# Nanobody substitutions against a Pedobacter histidine phosphatase family protein

The target is a histidine phosphatase family protein from Pedobacter.

Target sequence: MKKLLFFLGCFLVLQQAFAQHSTTVYIVRHAEKQTQDKKNQDPSLNELGKQRAEDLKTYLAKEKIGHIFTTPYKRNQETAAPLAKHLDLGIEFYEAHDTAFLAKRVKQELVGKRILVVGHSNTVIKIAEALGAKLSLKELQEEDYDFIIQLKIKGDKVKSQIKHFGKVHHSSSI

Starting nanobody, numbered sequentially: QVQLVETGGGLVQPGGSLRLSCTASGFTFSSSDNTWYRQAPGKQRELVAVIPKGGDTGNYTDSVRGRFTISRDNTKNMVYLQMNSLKPEDTAVYYCNVMNNTSWGQGTQVTVSS

Predicted structure:
Amino acid sequence: MKKLLFFLGCFLVLQQAFAQHSTTVYIVRHAEKQTQDKKNQDPSLNELGKQRAEDLKTYLAKEKIGHIFTTPYKRNQETAAPLAKHLDLGIEFYEAHDTAFLAKRVKQELVGKRILVVGHSNTVIKIAEALGAKLSLKELQEEDYDFIIQLKIKGDKVKSQIKHFGKVHHSSSI
Amino acid sequence: QVQLVETGGGLVQPGGSLRLSCTASGFTFSSSDNTWYRQAPGKQRELVAVIPKGGDTGNYTDSVRGRFTISRDNTKNMVYLQMNSLKPEDTAVYYCNVMNNTSWGQGTQVTVSS
Repeated sequence: MKKLLFFLGCFLVLQQAFAQHSTTVYIVRHAEKQTQDKKNQDPSLNELGKQRAEDLKTYLAKEKIGHIFTTPYKRNQETAAPLAKHLDLGIEFYEAHDTAFLAKRVKQELVGKRILVVGHSNTVIKIAEALGAKLSLKELQEEDYDFIIQLKIKGDKVKSQIKHFGKVHHSSSI
Repeated sequence: QVQLVETGGGLVQPGGSLRLSCTASGFTFSSSDNTWYRQAPGKQRELVAVIPKGGDTGNYTDSVRGRFTISRDNTKNMVYLQMNSLKPEDTAVYYCNVMNNTSWGQGTQVTVSS
């Protein structure tokens, strides 16, 4: 009787602890890319972008990121690479158009974890919305490289903040 | 309608190599990003390699980088995955596809076991 009540009490406490943990998601666009070869549909980062990838590492170094997702393009992987190497983490791929898959993965398998997602100017807002954020922006502009969207997800509640990192590089309209 | 056929899987010892092939009907691989996925038992299907449209080099997840090579032969309309230095954790059903396509072939089983 006492051992059964003890195990049941431990089980209930563990369930409460998991239900109270928040999931944190940081969402950025890939950093600045090379543009000199218009035929190249998979350009690497340019020098500004390489510095921004290092700035992303510095920004997130102490945030205990446990999972990194990028789309399968050089610019996206290279944006996350300094942080991934610093933390000895692998990069997980997702398809740019399949924000529902990413949201399902986060909500079902990564509860209580801290996550970096590297997306594209036309997807980072959609990713945030698929995770439950309500943002006034529909997408980032071509010139918007320094946004970092932070989501804190606890149950059905999502708190969102839009911040900037690294050297200033965004359109004046926001 | 796109139909995808994966071949070349099999049983191989750790450290061994396999070459997977992907054919398609009703589609030309050079007009899209070409992909390889794998699904290990009890896990979700994961994207492991991509060769972008118009590109000649692949992008890989860290778990396979340096060991796997995706390539495209436009003359034969085929996509390949060369897998070297195979490990037990590479055991999975492997699927080829093109980006944004939701139809899947039967896949080809790769089993790495001593």

All structures and outcomes here are computed, and none comes from an experiment.

## Trial 1: Val50→Thr + Thr57→Glu

In the binder's CDR2, Val50 rests against the target's Pro72, and Thr57 grazes the target's Lys74. Against the starting design, the predicted effect is negative, and the variant cannot be placed reliably. A hydroxyl may suit the nonpolar proline ring poorly, but either substitution could be responsible.

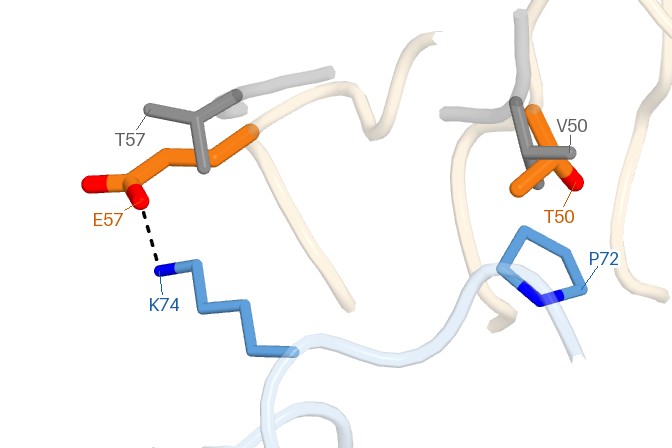
Val50→Thr + Thr57→Glu near target Pro72 and Lys74, with old side chains gray, new ones orange and target residues blue. Only one of the repeated predictions is pictured each time, with dashes for its possible hydrogen bonds; the text counts only contacts that most of the models share.

## Trial 2: Asp33→Asn

Asp33, in CDR1, lies against the target's Tyr73 and hydrogen-bonds to it. The substitution is predicted to diminish binding, leaving the binding mode uncertain. Asparagine is similar in size but neutral, so the carboxylate may be the better partner for this tyrosine.

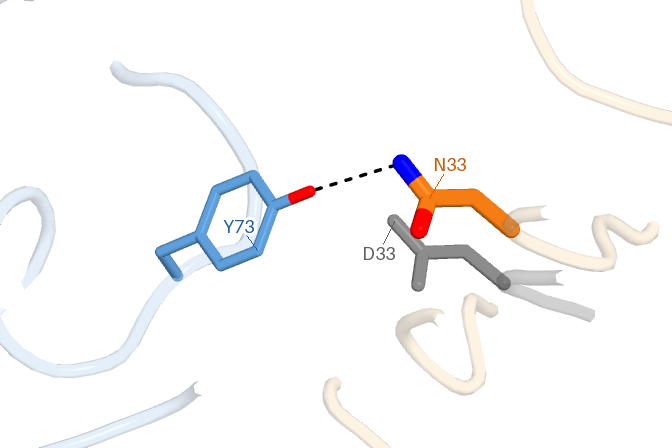
Asp33→Asn beside target Tyr73.

## Trial 3: Val50→Ile

Val50 makes a nonpolar contact with the target's Pro72. With isoleucine, the predicted effect is negative and no dependable complex emerges. The chemistry is preserved, so the extra carbon probably disturbs a close fit.

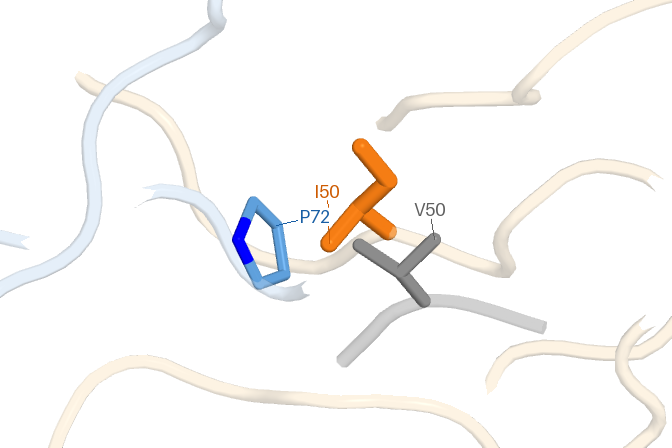
Val50→Ile beside target Pro72.

## Trial 4: Val50→Ile + Asn59→Leu

Both CDR2 residues touch the target's Pro72, and Asn59 also hydrogen-bonds to its backbone and to target Asp42 and Gln77. The pair is predicted to diminish binding, with no reliable placement. Leucine's side chain cannot make those hydrogen bonds, but Ile50 is unfavorable by itself, so leucine's share is unknown.

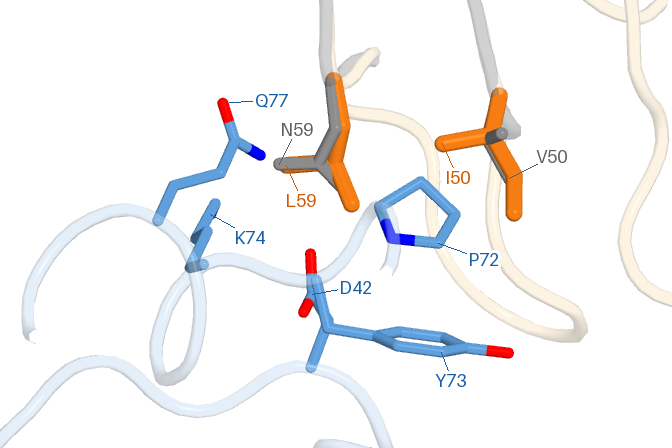
Val50→Ile + Asn59→Leu laid onto the earlier pose, with target Asp42, Pro72, Tyr73, Lys74 and Gln77.

## Trial 5: Phe29→Leu + Met99→Lys

Phe29, in CDR1, has no lasting contact with the target, while Met99, in CDR3, leans on the target's Glu95. The predicted effect is negative, and the complex is poorly defined. Lysine might be expected to pair with glutamate, but any such benefit is absent or masked by Leu29.

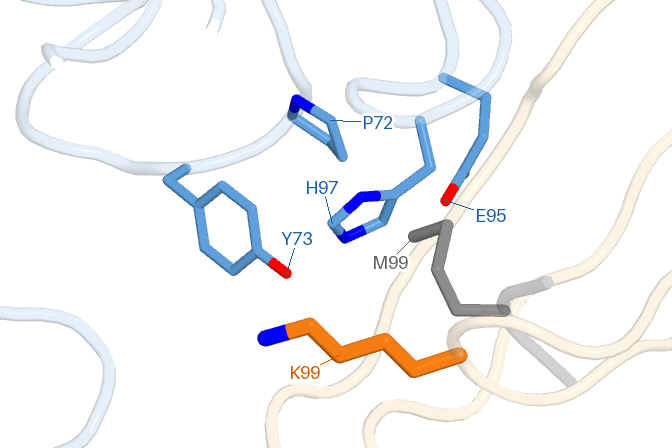
Met99→Lys with target Pro72, Tyr73, Glu95 and His97.

## Trial 6: Pro52→His

Pro52, in CDR2, sits against the target's Asp42. Histidine here is predicted to boost binding, and the variant becomes the running best.

His52 keeps that contact, reaches target Pro72 and Tyr73, and hydrogen-bonds to the Pro72 backbone. A flat ring that can also donate a hydrogen bond probably suits these partly polar loops, outweighing the loss of binder Leu47's contact with Pro72.

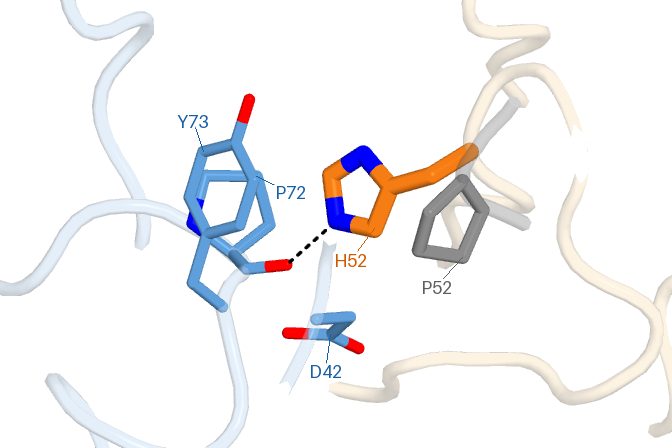
Pro52→His with target Asp42, Pro72 and Tyr73.

## Trial 7: Asp33→Leu + Asn100→Met

In the running best, Asp33 only brushes the target's Tyr73. Asn100, in CDR3, touches target His97 and hydrogen-bonds through its backbone to target Glu95. The predicted effect is strongly negative, without a trustworthy pose. Both substitutions put hydrophobic side chains near polar groups, which may be costly at either site.

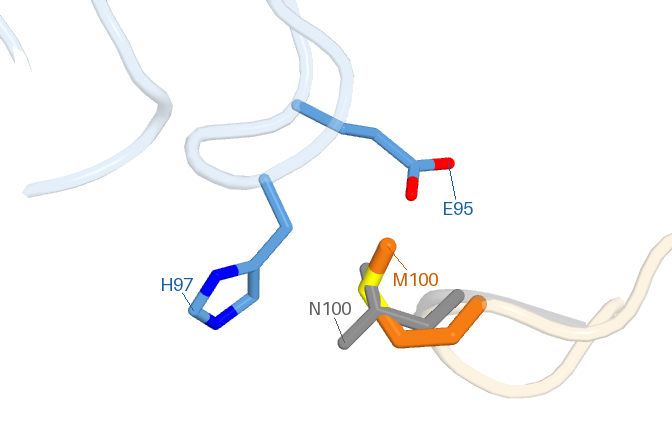
Asn100→Met laid onto the earlier pose, with target Glu95 and His97.

## Trial 8: Asp33→Arg + His52→Trp

Asp33 skims the target's Tyr73, while His52 contacts target Asp42, Pro72 and Tyr73 and bonds to the Pro72 backbone. This pair is predicted to diminish binding sharply, and its placement is unresolved. Two larger side chains may crowd these loops, and the charge reversal could add to the cost.

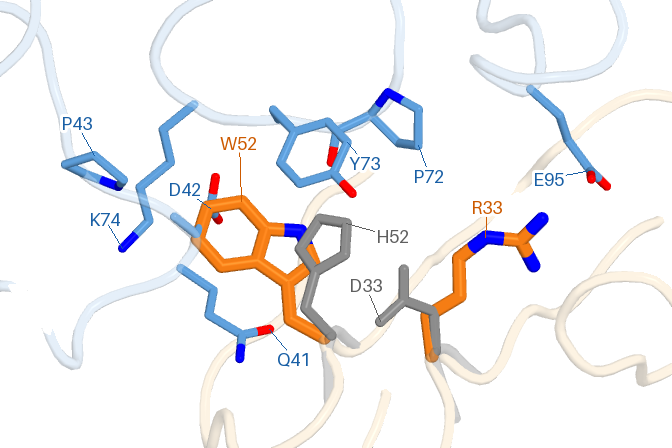
Asp33→Arg + His52→Trp laid onto the earlier pose, with target Gln41, Asp42, Pro43, Pro72, Tyr73, Lys74 and Glu95.

## Trial 9: Met99→Lys + Asn100→Gly

Both CDR3 residues contact the target's Glu95, and Asn100 also meets target His97. Together the substitutions have a large negative predicted effect and yield no credible complex. Lys99 recurs from trial 5, which makes it a suspect, though it is not tested alone.

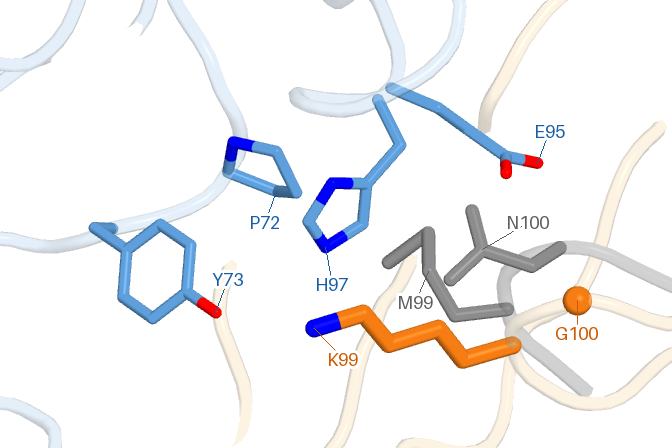
Met99→Lys + Asn100→Gly laid onto the earlier pose, with target Pro72, Tyr73, Glu95 and His97.

## Trial 10: Thr57→Ser

Thr57 now hydrogen-bonds to Lys74, in a target helix. The predicted effect is neutral, so the running best stands. Ser57 makes only glancing contact with the lysine, suggesting that neither the bond nor threonine's methyl group matters much in this design.

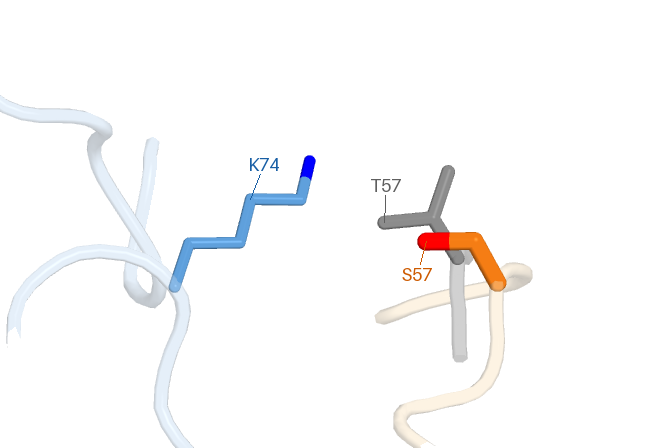
Thr57→Ser beside target Lys74.

## Trial 11: Gly55→Ser + Asn100→Gly

Gly55, in CDR2, makes no consistent target contact, while Asn100 engages target Glu95 and His97. The pair is predicted to boost binding greatly, and both substitutions enter the running best.

Ser55 lightly touches target Asn40, Asp42 and Lys74, and Gly100 has no stable contact. Binder Lys53 gains a backbone-to-backbone hydrogen bond with target Gln41, Thr57's backbone bonds to Lys74, and Leu47 returns to Pro72. Binder Gln44 loses its bond to target Glu109. Closer seating of CDR2 may explain the gain, but neither substitution can be credited alone.

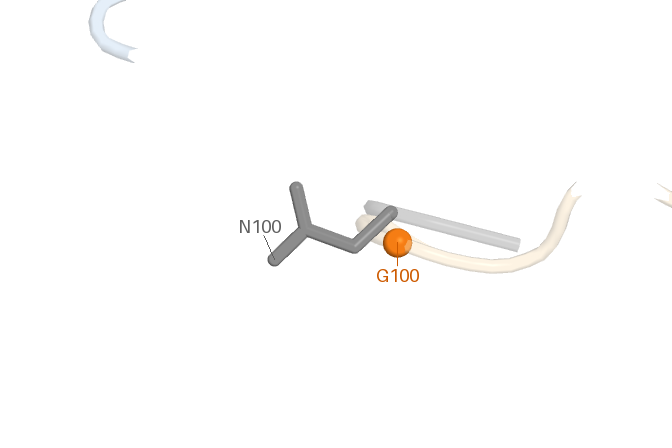
Asn100→Gly, with the old binder laid onto the new pose and no target residue close enough to draw.

## Trial 12: Ser55→Ala + Thr57→Ser

Ser55 grazes target Asn40, Asp42 and Lys74, while Thr57 bonds to Lys74 through both backbone and side chain. The predicted effect is positive, and this pair is carried forward.

Ser57 preserves that bonding, and Ala55 still brushes Asn40 and Asp42. Position 55 apparently needs no hydroxyl, but the contacts do not explain the improvement.

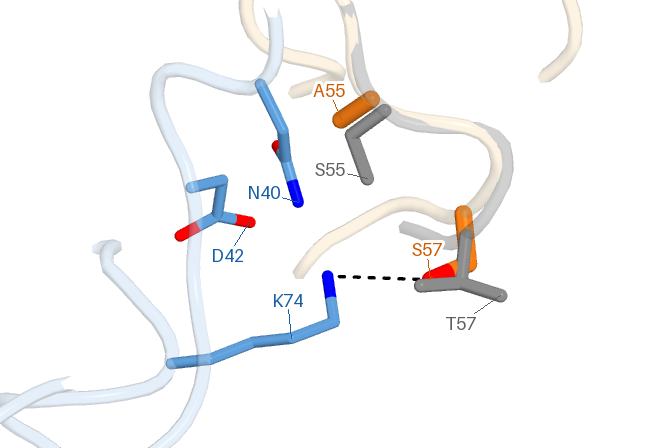
Ser55→Ala + Thr57→Ser with target Asn40, Asp42 and Lys74.

## Trial 13: Gly58→Leu

Gly58, in CDR2, makes faint contact with the target's Lys74. Leucine is predicted to diminish binding substantially.

Leu58 finds no lasting partner. Binder Lys53 loses target Gln41, and Ser57 loses its backbone bond to Lys74. New bonds from Ser57 to target Asp42 and from binder Gln44 to target Glu109 do not compensate. Glycine probably permits a CDR2 shape that a larger residue disrupts.

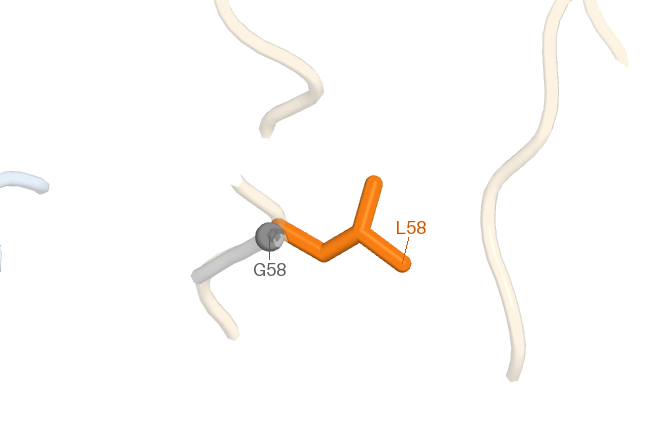
Gly58→Leu, with no target residue close enough to draw.

## Trial 14: Asp33→Phe + Gly58→Asn

Asp33 and Gly58 lightly touch target Tyr73 and Lys74, respectively. The predicted effect is markedly negative.

The binder shifts: Phe33 meets target Pro72 and Tyr73, Asn58's backbone bonds to Lys74, and binder Thr35 and Ser57 reach target Phe93 and Asp42, respectively. However, binder Leu47 and Val50 leave Pro72, and Tyr37 loses its bond to target Glu95. The new contacts seem to displace more valuable ones.

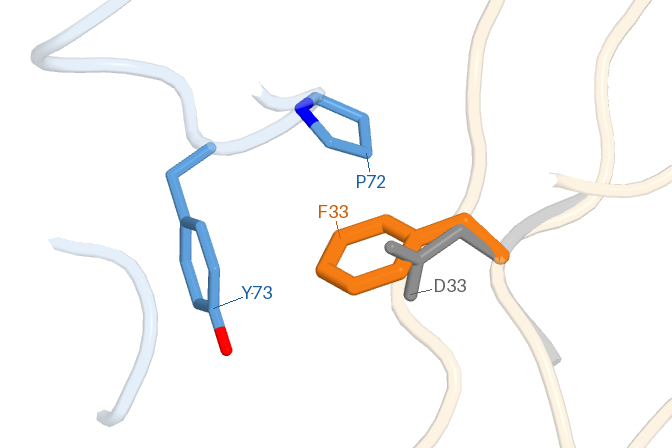
Asp33→Phe with target Pro72 and Tyr73, the old binder laid onto the new pose.

## Trial 15: Asp33→Asn + Gly54→Val

Asp33 skims target Tyr73, and Gly54, in CDR2, skims target Lys39 and Asn40. These substitutions are predicted to diminish binding severely, leaving the pose in doubt. Asn33 is already unfavorable in trial 2, and branched valine may also strain the loop.

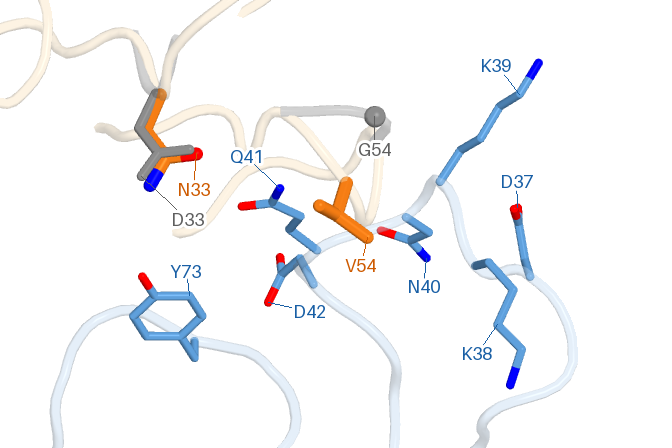
Asp33→Asn + Gly54→Val laid onto the earlier pose, with target Asp37 through Asp42 and Tyr73.

## Trial 16: Gly54→Lys + Ser57→His

Gly54 borders the target's Lys39 and Asn40, while Ser57 hydrogen-bonds to its Lys74. A large negative effect is predicted, with no well-defined complex. Lys54 could repel Lys39 or distort the loop, and histidine may be too bulky beside Lys74.

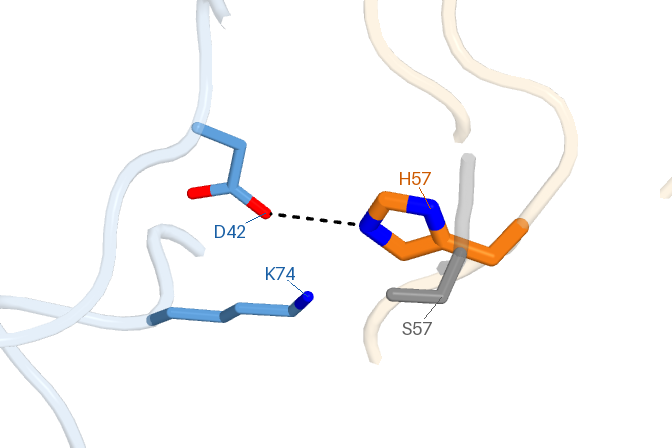
Ser57→His with target Asp42 and Lys74.

## Trial 17: Lys53→His + Gly54→Asp

Lys53 lies along the target's Gln41, bonded backbone to backbone, and Gly54 brushes target Lys39 and Asn40. The predicted effect is strongly negative, and the placement is unreliable. Nonpolar, positive and negative replacements for Gly54 all accompany losses, hinting that glycine's flexibility matters, though each comes with another substitution.

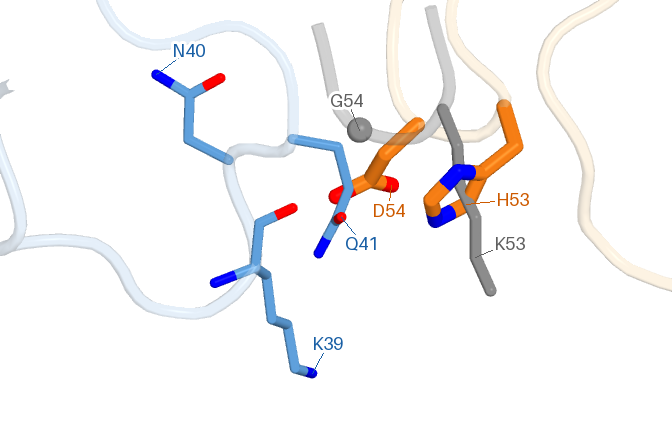
Lys53→His + Gly54→Asp with target Lys39, Asn40 and Gln41.

## What the predictions favor

The best design comes from trial 12 and carries Pro52→His + Gly55→Ala + Thr57→Ser + Asn100→Gly. It is predicted to bind far better than the start, with a confidently modelled interface.

Final nanobody: QVQLVETGGGLVQPGGSLRLSCTASGFTFSSSDNTWYRQAPGKQRELVAVIHKGADSGNYTDSVRGRFTISRDNTKNMVYLQMNSLKPEDTAVYYCNVMGNTSWGQGTQVTVSS

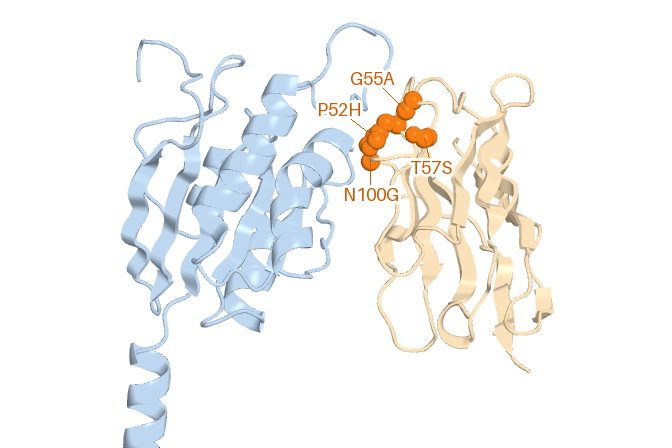
The final complex, with the target pale blue, the binder pale orange and side chains that differ from the start as orange spheres.

The predictions favor an interface led by CDR2. Around target Pro72, they favor compact, nonpolar Val50, the hydrogen-bonding ring of His52, and Asn59, whose amide also reaches target Asp42 and Gln77. Lys53's backbone pairs with target Gln41, a small hydroxyl residue at binder position 57 serves target Lys74, and small residues fit at position 55.

The binder's framework supplies the rest. Leu47 and Thr61 rest on target Pro72 and Phe93, respectively, while Tyr37 hydrogen-bonds to Glu95, Asp62 to the Ile91 backbone, and Arg65 to Gln77. These framework positions are untested, and the CDR3 contacts of Asn100 appear dispensable.

The predictions argue against enlarging Val50 or replacing Asp33 or Gly58. On evidence from paired substitutions only, they also discourage replacing Gly54, placing lysine at 99, or adding bulk at 52 and 57.